Interviewer: How does a nanobody grip a helical surface that mixes greasy side chains with charges that are costly to bury? The target is UPF0122 protein GX498_09090, from Eubacteriales.

Target sequence: MIEDVVKKTLLFDFYGQLLTDKQRNIVEMYYGHDLSLSEISEQIGISRQGVYDTLKRAEATLEEYEDRLKLVDRFLQQKKILSDITSMLDEIINEGYDDIEDIKNRLKKIKIFIEKLD

Starting nanobody: EVQLVESGGGVVQPGGSLRLSCAASGSLSSFSLLYWYRQAAGIERELIATITESGYKGYVDSVKGRFTISRDNSENTMYLQMNSLRAEDTGLYYCAAFTFKGGVEVKYWGQGTLVTVSS

The predicted pose of the binder on its target:
């Protein structure tokens, strides 16, 4: 649920430029400027149902791009890996270590995680 | 190296409004995602709103239509406008931010500002 909100928001960031001008305009008014369906309807001169239908078609188009390109999923995976690397580095810096072999083993793990970003 | 400081919390009656601010010591434009979280007594901290660098906004159902997240990169501040407040909105409100620095994700949290909604 929480990740769904973040993921949908990211879909607009990653793929919004691939929408038609009409779709992007309506998406920006609704999700970017917090206008209601009724306010958008009044501004652009189409029915409230037409605004709703356009939003739903735009969302489906963004989801189709994500199904094929996986840019949002890769972005989230990279953030997760980077967070793990940061934690491992913080442990070395802040908590200390028993000996040089301990440091080398922890650095080897970090190197493996960095390679996952490729 | 970046500090987030929330302000604007207080005591308000049901139906009232508050505007929370989250001031950053560094540039907000360096963050990919900004968040507001809320923590009620005895409950885990929950995400309530997010905003992207491009200005796209996301809300959980419980606040959608009542709360508005915004960011002002020139003032280096994120805001949460809270309207039609309810007793259930009582809690500590935290801002949070993610960024990439040298390929590493850095997560920053504020210390929280208390919102109390009571008659």
């Amino acid at each position: 649920m929480i990740e769904d909100v973040v993921k949908k928001t990211l879909l607009f960031d990653f793929y919004g430029q691939l929408l038609t001008d009409k779709q992007r305009n309506i998406v920006e008014m609704y999700y970017g400027h917090d206008l209601s369906l009724s306010e958008i309807s009044e501004q652009i001169g189409i029915s409230r149902q037409g605004v709703y239908d356009t939003l739903k078609r735009a969302e489906a188009t963004l989801e189709e791009y994500e199904d094929r390109l996986k840019l949002v999923d890769r972005f989230l995976q990279q953030k997760k890996i980077l967070s793990d690397i940061t934690s491992m580095l913080d442990e070395i810096i802040n908590e200390g270590y028993d000996d040089i072999e301990d440091i080398k083993n922890r650095l080897k793990k970090i190197k493996i995680f960095i390679e996952k970003l490729d | 190296e970046v500090q987030l400081v929330e302000s604007g919390g207080g005591v308000v009656q049901p139906g009232g409004s508050l505007r929370l601010s989250c001031a950053a010591s560094g540039s907000l434009s360096s963050f990919s995602l900004l968040y507001w979280y809320r923590q009620a007594a005895g409950i885990e901290r929950e995400l309530i709103a997010t905003i992207t660098e491009s200005g796209y906004k996301g809300y959980v159902d419980s606040v959608k239509g009542r709360f508005t997240i915004s960011r002002d990169n020139s003032e280096n501040t994120m805001y949460l406008q809270m309207n039609s407040l309810r007793a259930e909105d009582t809690g500590l409100y935290y801002c949070a931010a993610f960024t990439f620095k040298g390929g590493v994700e850095v997560k920053y949290w504020g210390q929280g500002t208390l919102v109390t909604v009571s008659s």

Designer: All structures and binding effects here are computed predictions, not measurements. Numbering is sequential along each chain, not by an antibody scheme. Each design changes the best binder so far, called the reference, and is compared with it.

Interviewer: How does E to D at position 105, in CDR3, alter the interaction?

Designer: The starting binder has no reliable placement, so its residues' contacts are unknown. The predicted interaction is diminished. The design with the shorter acid is also unplaced, leaving the cause unclear.

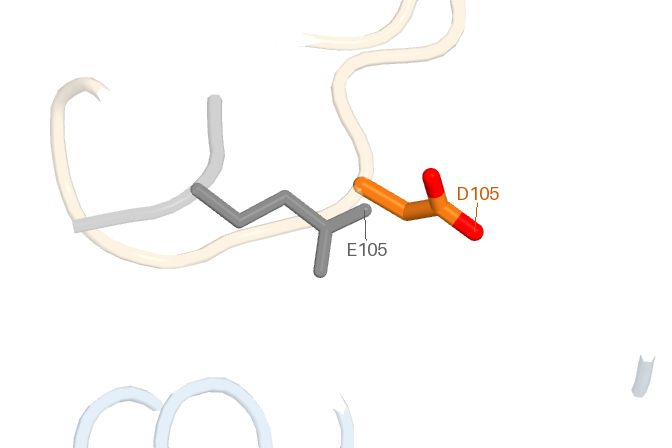
E to D at 105, with the old side chain gray and the new orange; target residues, otherwise blue, are too distant to appear. These views use one predicted model apiece and draw its polar contacts as dashes; the description keeps to bonds found in a majority of the models.

Interviewer: Does T to K at position 52, in CDR2, make the association less stable?

Designer: Yes, it is predicted to. A long cation replaces a small polar side chain, but no dependable pose shows what it meets.

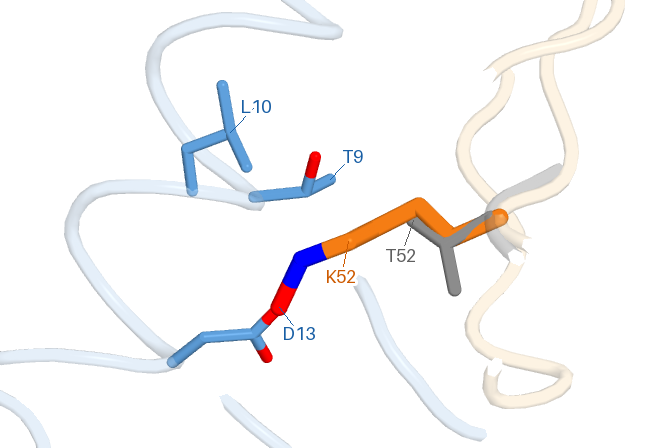
T to K at 52, with target T9, L10 and D13.

Interviewer: With G to V at position 58 in CDR2 and F to G at 98 in CDR3, is binding kept, gained or lost?

Designer: It is expected to be kept. Placement stays uncertain, and neither change carries forward.

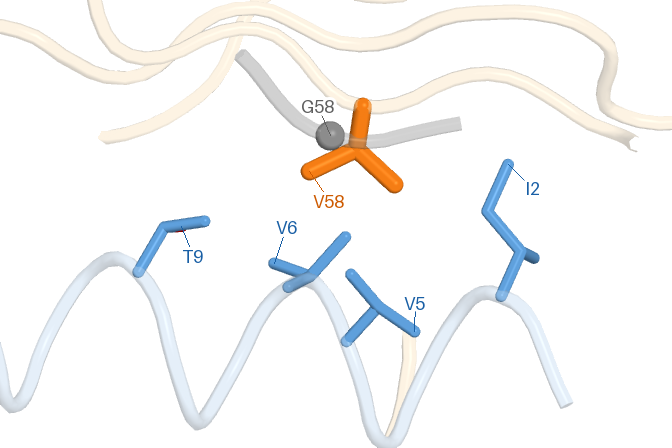
G to V at 58, with target I2, V5, V6 and T9.

Interviewer: Is Y to W at position 56 in CDR2, with F to L at 98, likely to harm binding?

Designer: Yes, harm is predicted. One aromatic grows and another disappears, but neither can be singled out, and the pose is unresolved.

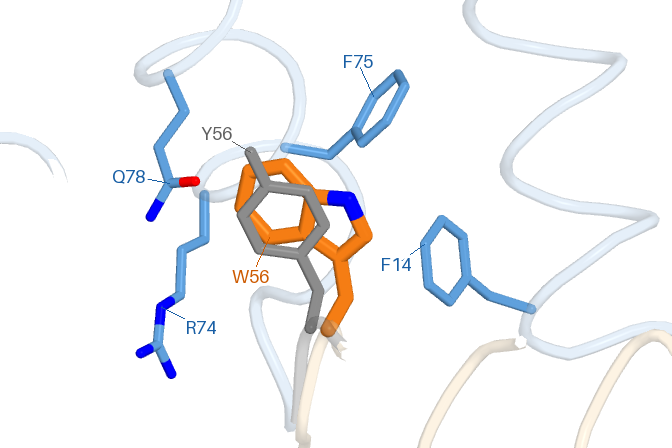
Y to W at 56, with target F14, R74, F75 and Q78.

Interviewer: Is G to I at position 103 with E to L at 105, both in CDR3, worth synthesizing for tighter binding?

Designer: No, it is predicted to bind worse. The added hydrophobic bulk yields no trustworthy pose to interpret.

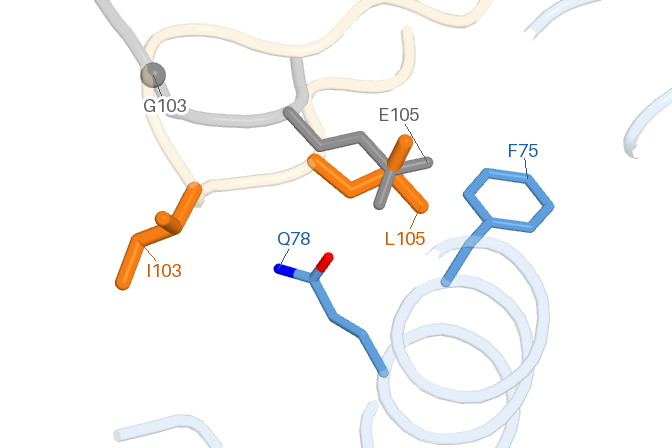
G to I at 103 and E to L at 105, with target F75 and Q78.

Interviewer: Does Y to L at position 56 make the binder stick better?

Designer: No, modelled binding worsens. The aromatic ring may matter, though no reliable contacts confirm that.

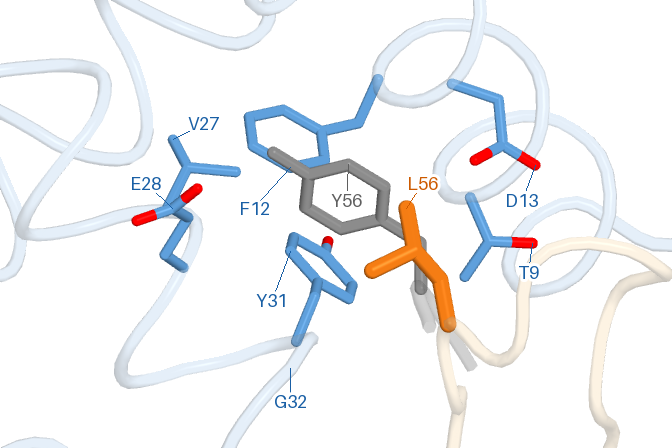
Y to L at 56, with target T9, F12 and D13.

Interviewer: What do K to F at position 57 in CDR2 and F to W at 100 in CDR3 do to the interaction?

Designer: They diminish it in the prediction. Both add aromatic bulk, but the uncertain placement offers no explanation.

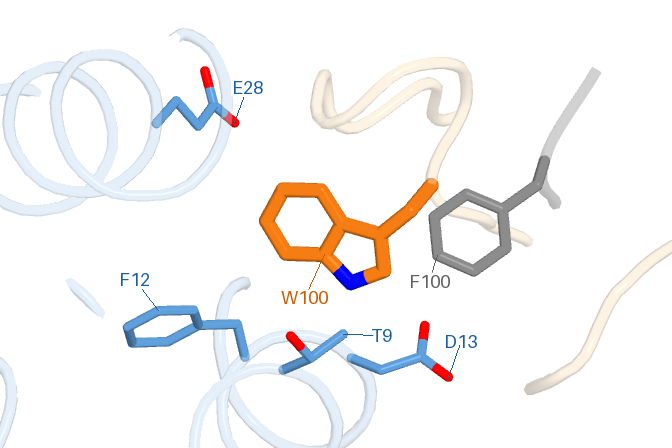
F to W at 100, with target T9, F12, D13 and E28.

Interviewer: Does K to S at position 57, with G to Y at 103, destabilize the association?

Designer: Yes, computed stability falls. A charge and a flexible glycine go together, with no settled pose to show which matters.

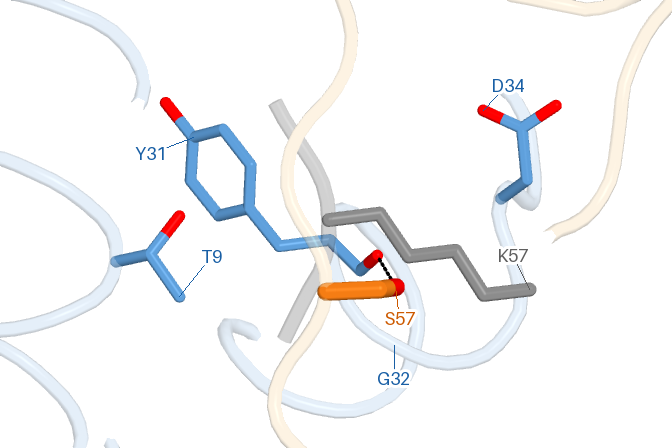
K to S at 57, with target T9, Y31, G32 and D34.

Interviewer: Should K to Y at position 57 alone keep, gain or lose binding?

Designer: It is expected to lose binding. Lysine's charge or flexibility may be useful, although the contacts remain unknown.

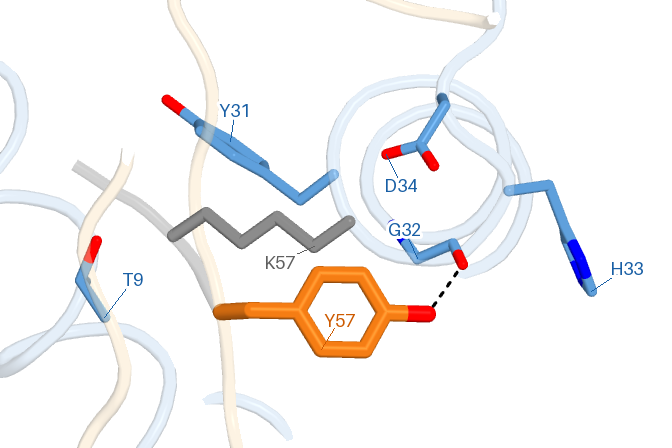
K to Y at 57, with target T9, Y31 and D34.

Interviewer: Is Y to W at position 56, with E to P at 105, harmful?

Designer: No, it is predicted to be neutral. Binder W56 lies against target F12, D13, V27 and E28, while binder P105 makes no lasting contact. That packing brings no evident advantage, so the start remains the reference.

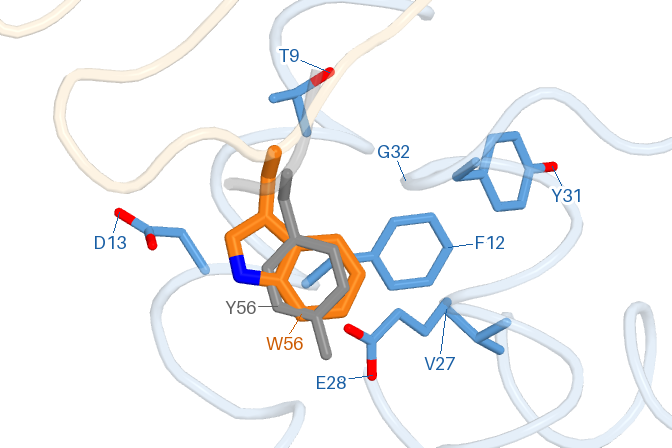
Y to W at 56, with target F12, D13, V27 and E28.

Interviewer: Is V to E at position 104 with V to P at 106, both in CDR3, worth making?

Designer: Yes, predicted binding improves, and this becomes the reference. The contacts don't explain why: binder E104 sits near the like-charged target E3, and binder P106 has no consistent partner.

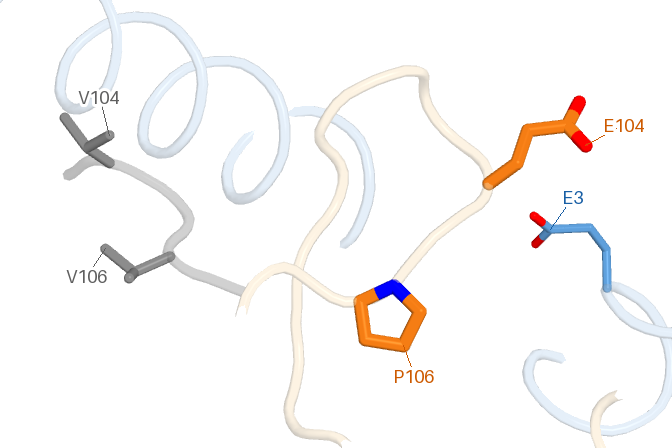
V to E at 104 and V to P at 106, with target E3.

Interviewer: Do Y to H at position 59 in CDR2 and P back to V at 106 help it stick?

Designer: Binder Y59 rests against target D34 and hydrogen-bonds to it, while the proline holds nothing steadily. Yes, modelled binding improves, and both changes carry forward. Binder H59 only grazes target V5 and D34, and the valine finds no steady partner.

Elsewhere, binder E53 gains a salt bridge to target K79, and binder D61 and K64 gain hydrogen bonds to target Y30. Binder Y56 leaves target E28, and binder K57 loses its backbone hydrogen bond to target Y31 and salt bridge to D34. This rearrangement may underlie the gain, but neither change is isolated.

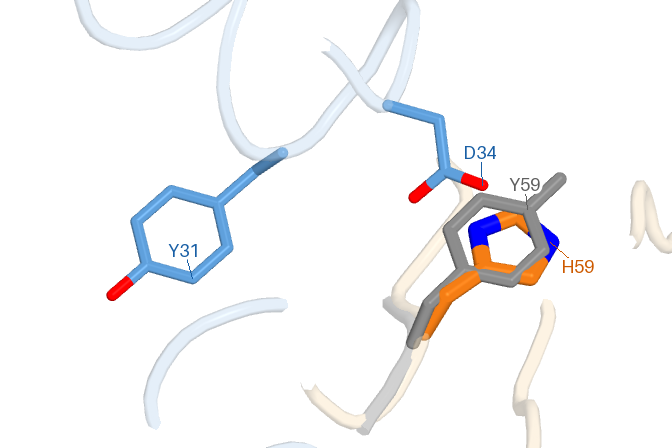
Y to H at 59, with target Y31 and D34.

Interviewer: How does S to I at position 32, in CDR1, affect the interaction?

Designer: The serine just brushes target F75 and K79. The predicted interaction is enhanced, making this the reference. Isoleucine nestles against target L76 and K79, probably because its branched hydrocarbon suits leucine and the nonpolar stem of lysine.

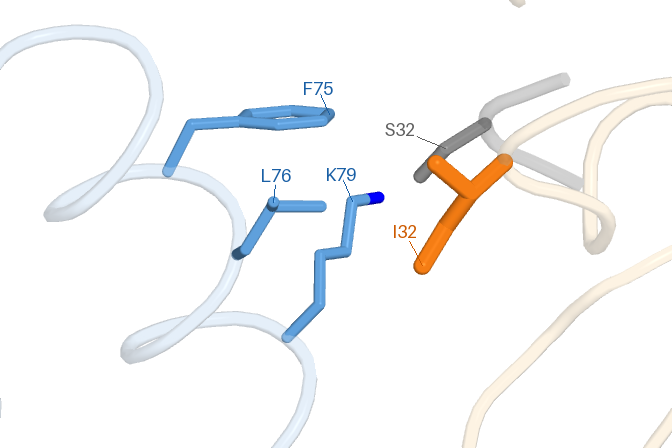
S to I at 32, with target F75, L76 and K79.

Interviewer: Do K to N at position 57 and G to E at 103 make the complex less stable?

Designer: The lysine skims target T9, and the glycine's backbone hydrogen-bonds to target K80, S83 and D84. Yes, predicted stability drops sharply. The asparagine lightly meets target T9, Y31 and G32, while the glutamate approaches target D84. Binder F100 and G102 gain backbone hydrogen bonds to target S83, but G102 loses its bond to target S87, and binder T52 its packing against target D13. Repulsion between the acids may contribute, though both changes remain suspects.

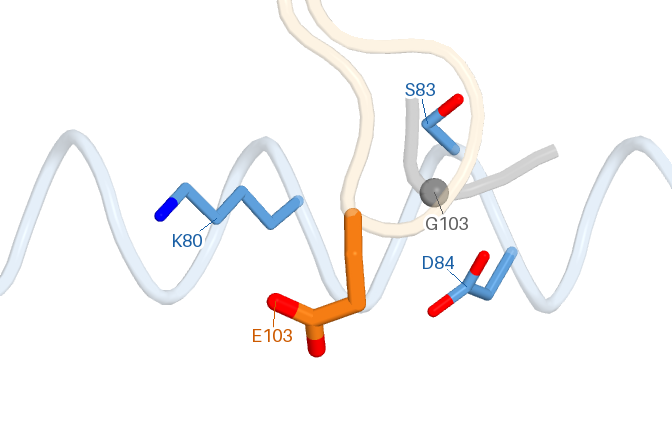
G to E at 103, with target K80, S83 and D84.

Interviewer: Would T to A at position 52, with G to Y at 103, keep, gain or lose binding?

Designer: The threonine contacts target T9 and D13, hydrogen-bonding to the latter, and the glycine makes those same backbone bonds. A large loss is predicted. Alanine scarcely reaches either partner, and binder T50 loses its packing against target T9. Tyrosine keeps the backbone bond to target K80, lies against D84, S87 and M88, and hydrogen-bonds to E91. Binder F100 and G102 again bond to target S83. These additions apparently cannot make up for the original hydrogen bonds and fit.

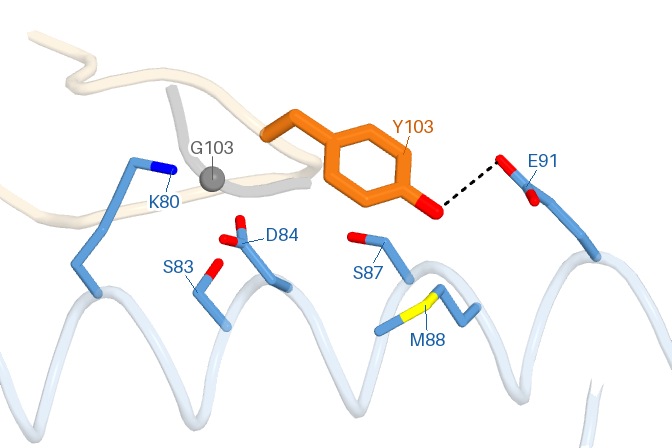
G to Y at 103, with target K80, D84, S87, M88 and E91.

Interviewer: Is E to S at position 53, in CDR2, likely to hurt?

Designer: The glutamate forms a salt bridge with target K79. No, the change is computed to be neutral, and the reference stays. Serine holds no steady contact, suggesting the bridge adds little, perhaps because water competes for both charges.

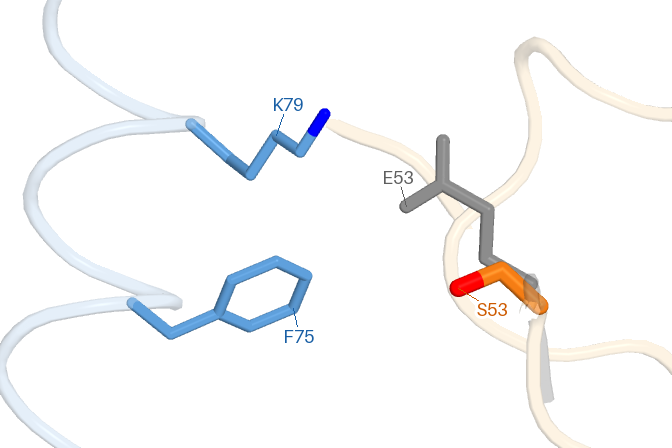
E to S at 53, with target F75 and K79.

Interviewer: For tighter binding, is F to S at position 100 worth synthesizing?

Designer: The phenylalanine sits against target L76, K79 and K80. No, binding is predicted to be far worse. The binder can no longer be placed reliably, suggesting that the ring is a hydrophobic anchor that serine cannot replace.

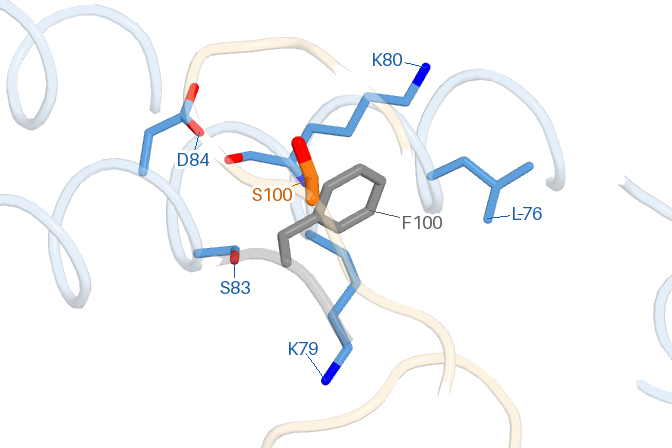
F to S at 100, with target L76, K79 and K80.

Interviewer: Does E to L at position 53 improve the grip?

Designer: The glutamate pairs with target K79. No, predicted binding stays roughly level, and the change is not kept. Leucine finds no lasting partner, so this position seems to contribute little.

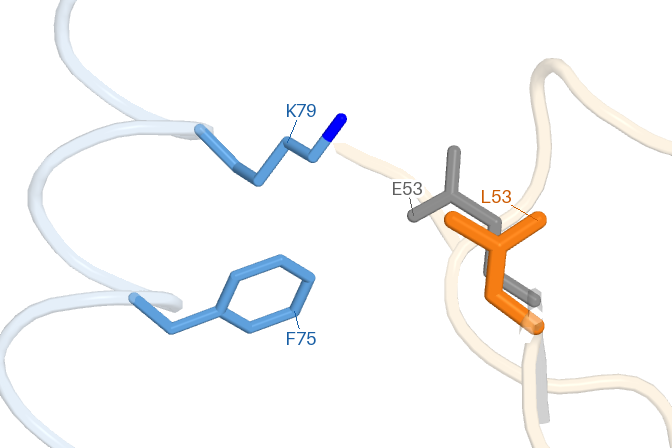
E to L at 53, with target F75 and K79.

Interviewer: Which design is best overall?

Designer: The one carrying S to I at 32, Y to H at 59 and V to E at 104. It is predicted to bind far better than the start, with a confidently modelled interface.

Final sequence: EVQLVESGGGVVQPGGSLRLSCAASGSLSSFILLYWYRQAAGIERELIATITESGYKGHVDSVKGRFTISRDNSENTMYLQMNSLRAEDTGLYYCAAFTFKGGEEVKYWGQGTLVTVSS

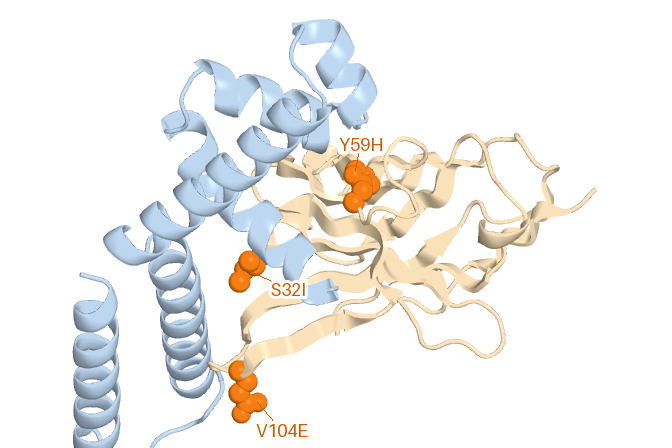
The final complex, target pale blue and binder pale orange, with side chains differing from the start as orange spheres.

Interviewer: What does this target want from a binder?

Designer: The predictions favor hydrophobic side chains at binder positions 32 and 100, isoleucine and phenylalanine, against target L76 and K79. Binder L33, Y35, L47 and T50 cover another patch, formed by target I2, V6, T9 and L10. Small hydroxyl groups on binder T52 and S54 hydrogen-bond to target D13, while the binder's aromatic Y56 covers target T9, F12 and D13.

Binder G102 and G103 offer backbone hydrogen bonds to target K80, S83, D84 and S87. In the binder's framework, K64 engages target Y30 and D34, and the G65 backbone also bonds to that aspartate.

Binder position 53 appears tolerant. The predictions argue against serine at 100, leucine at 56, and replacing T52, K57 or G103, although that glycine is only ever changed alongside another residue.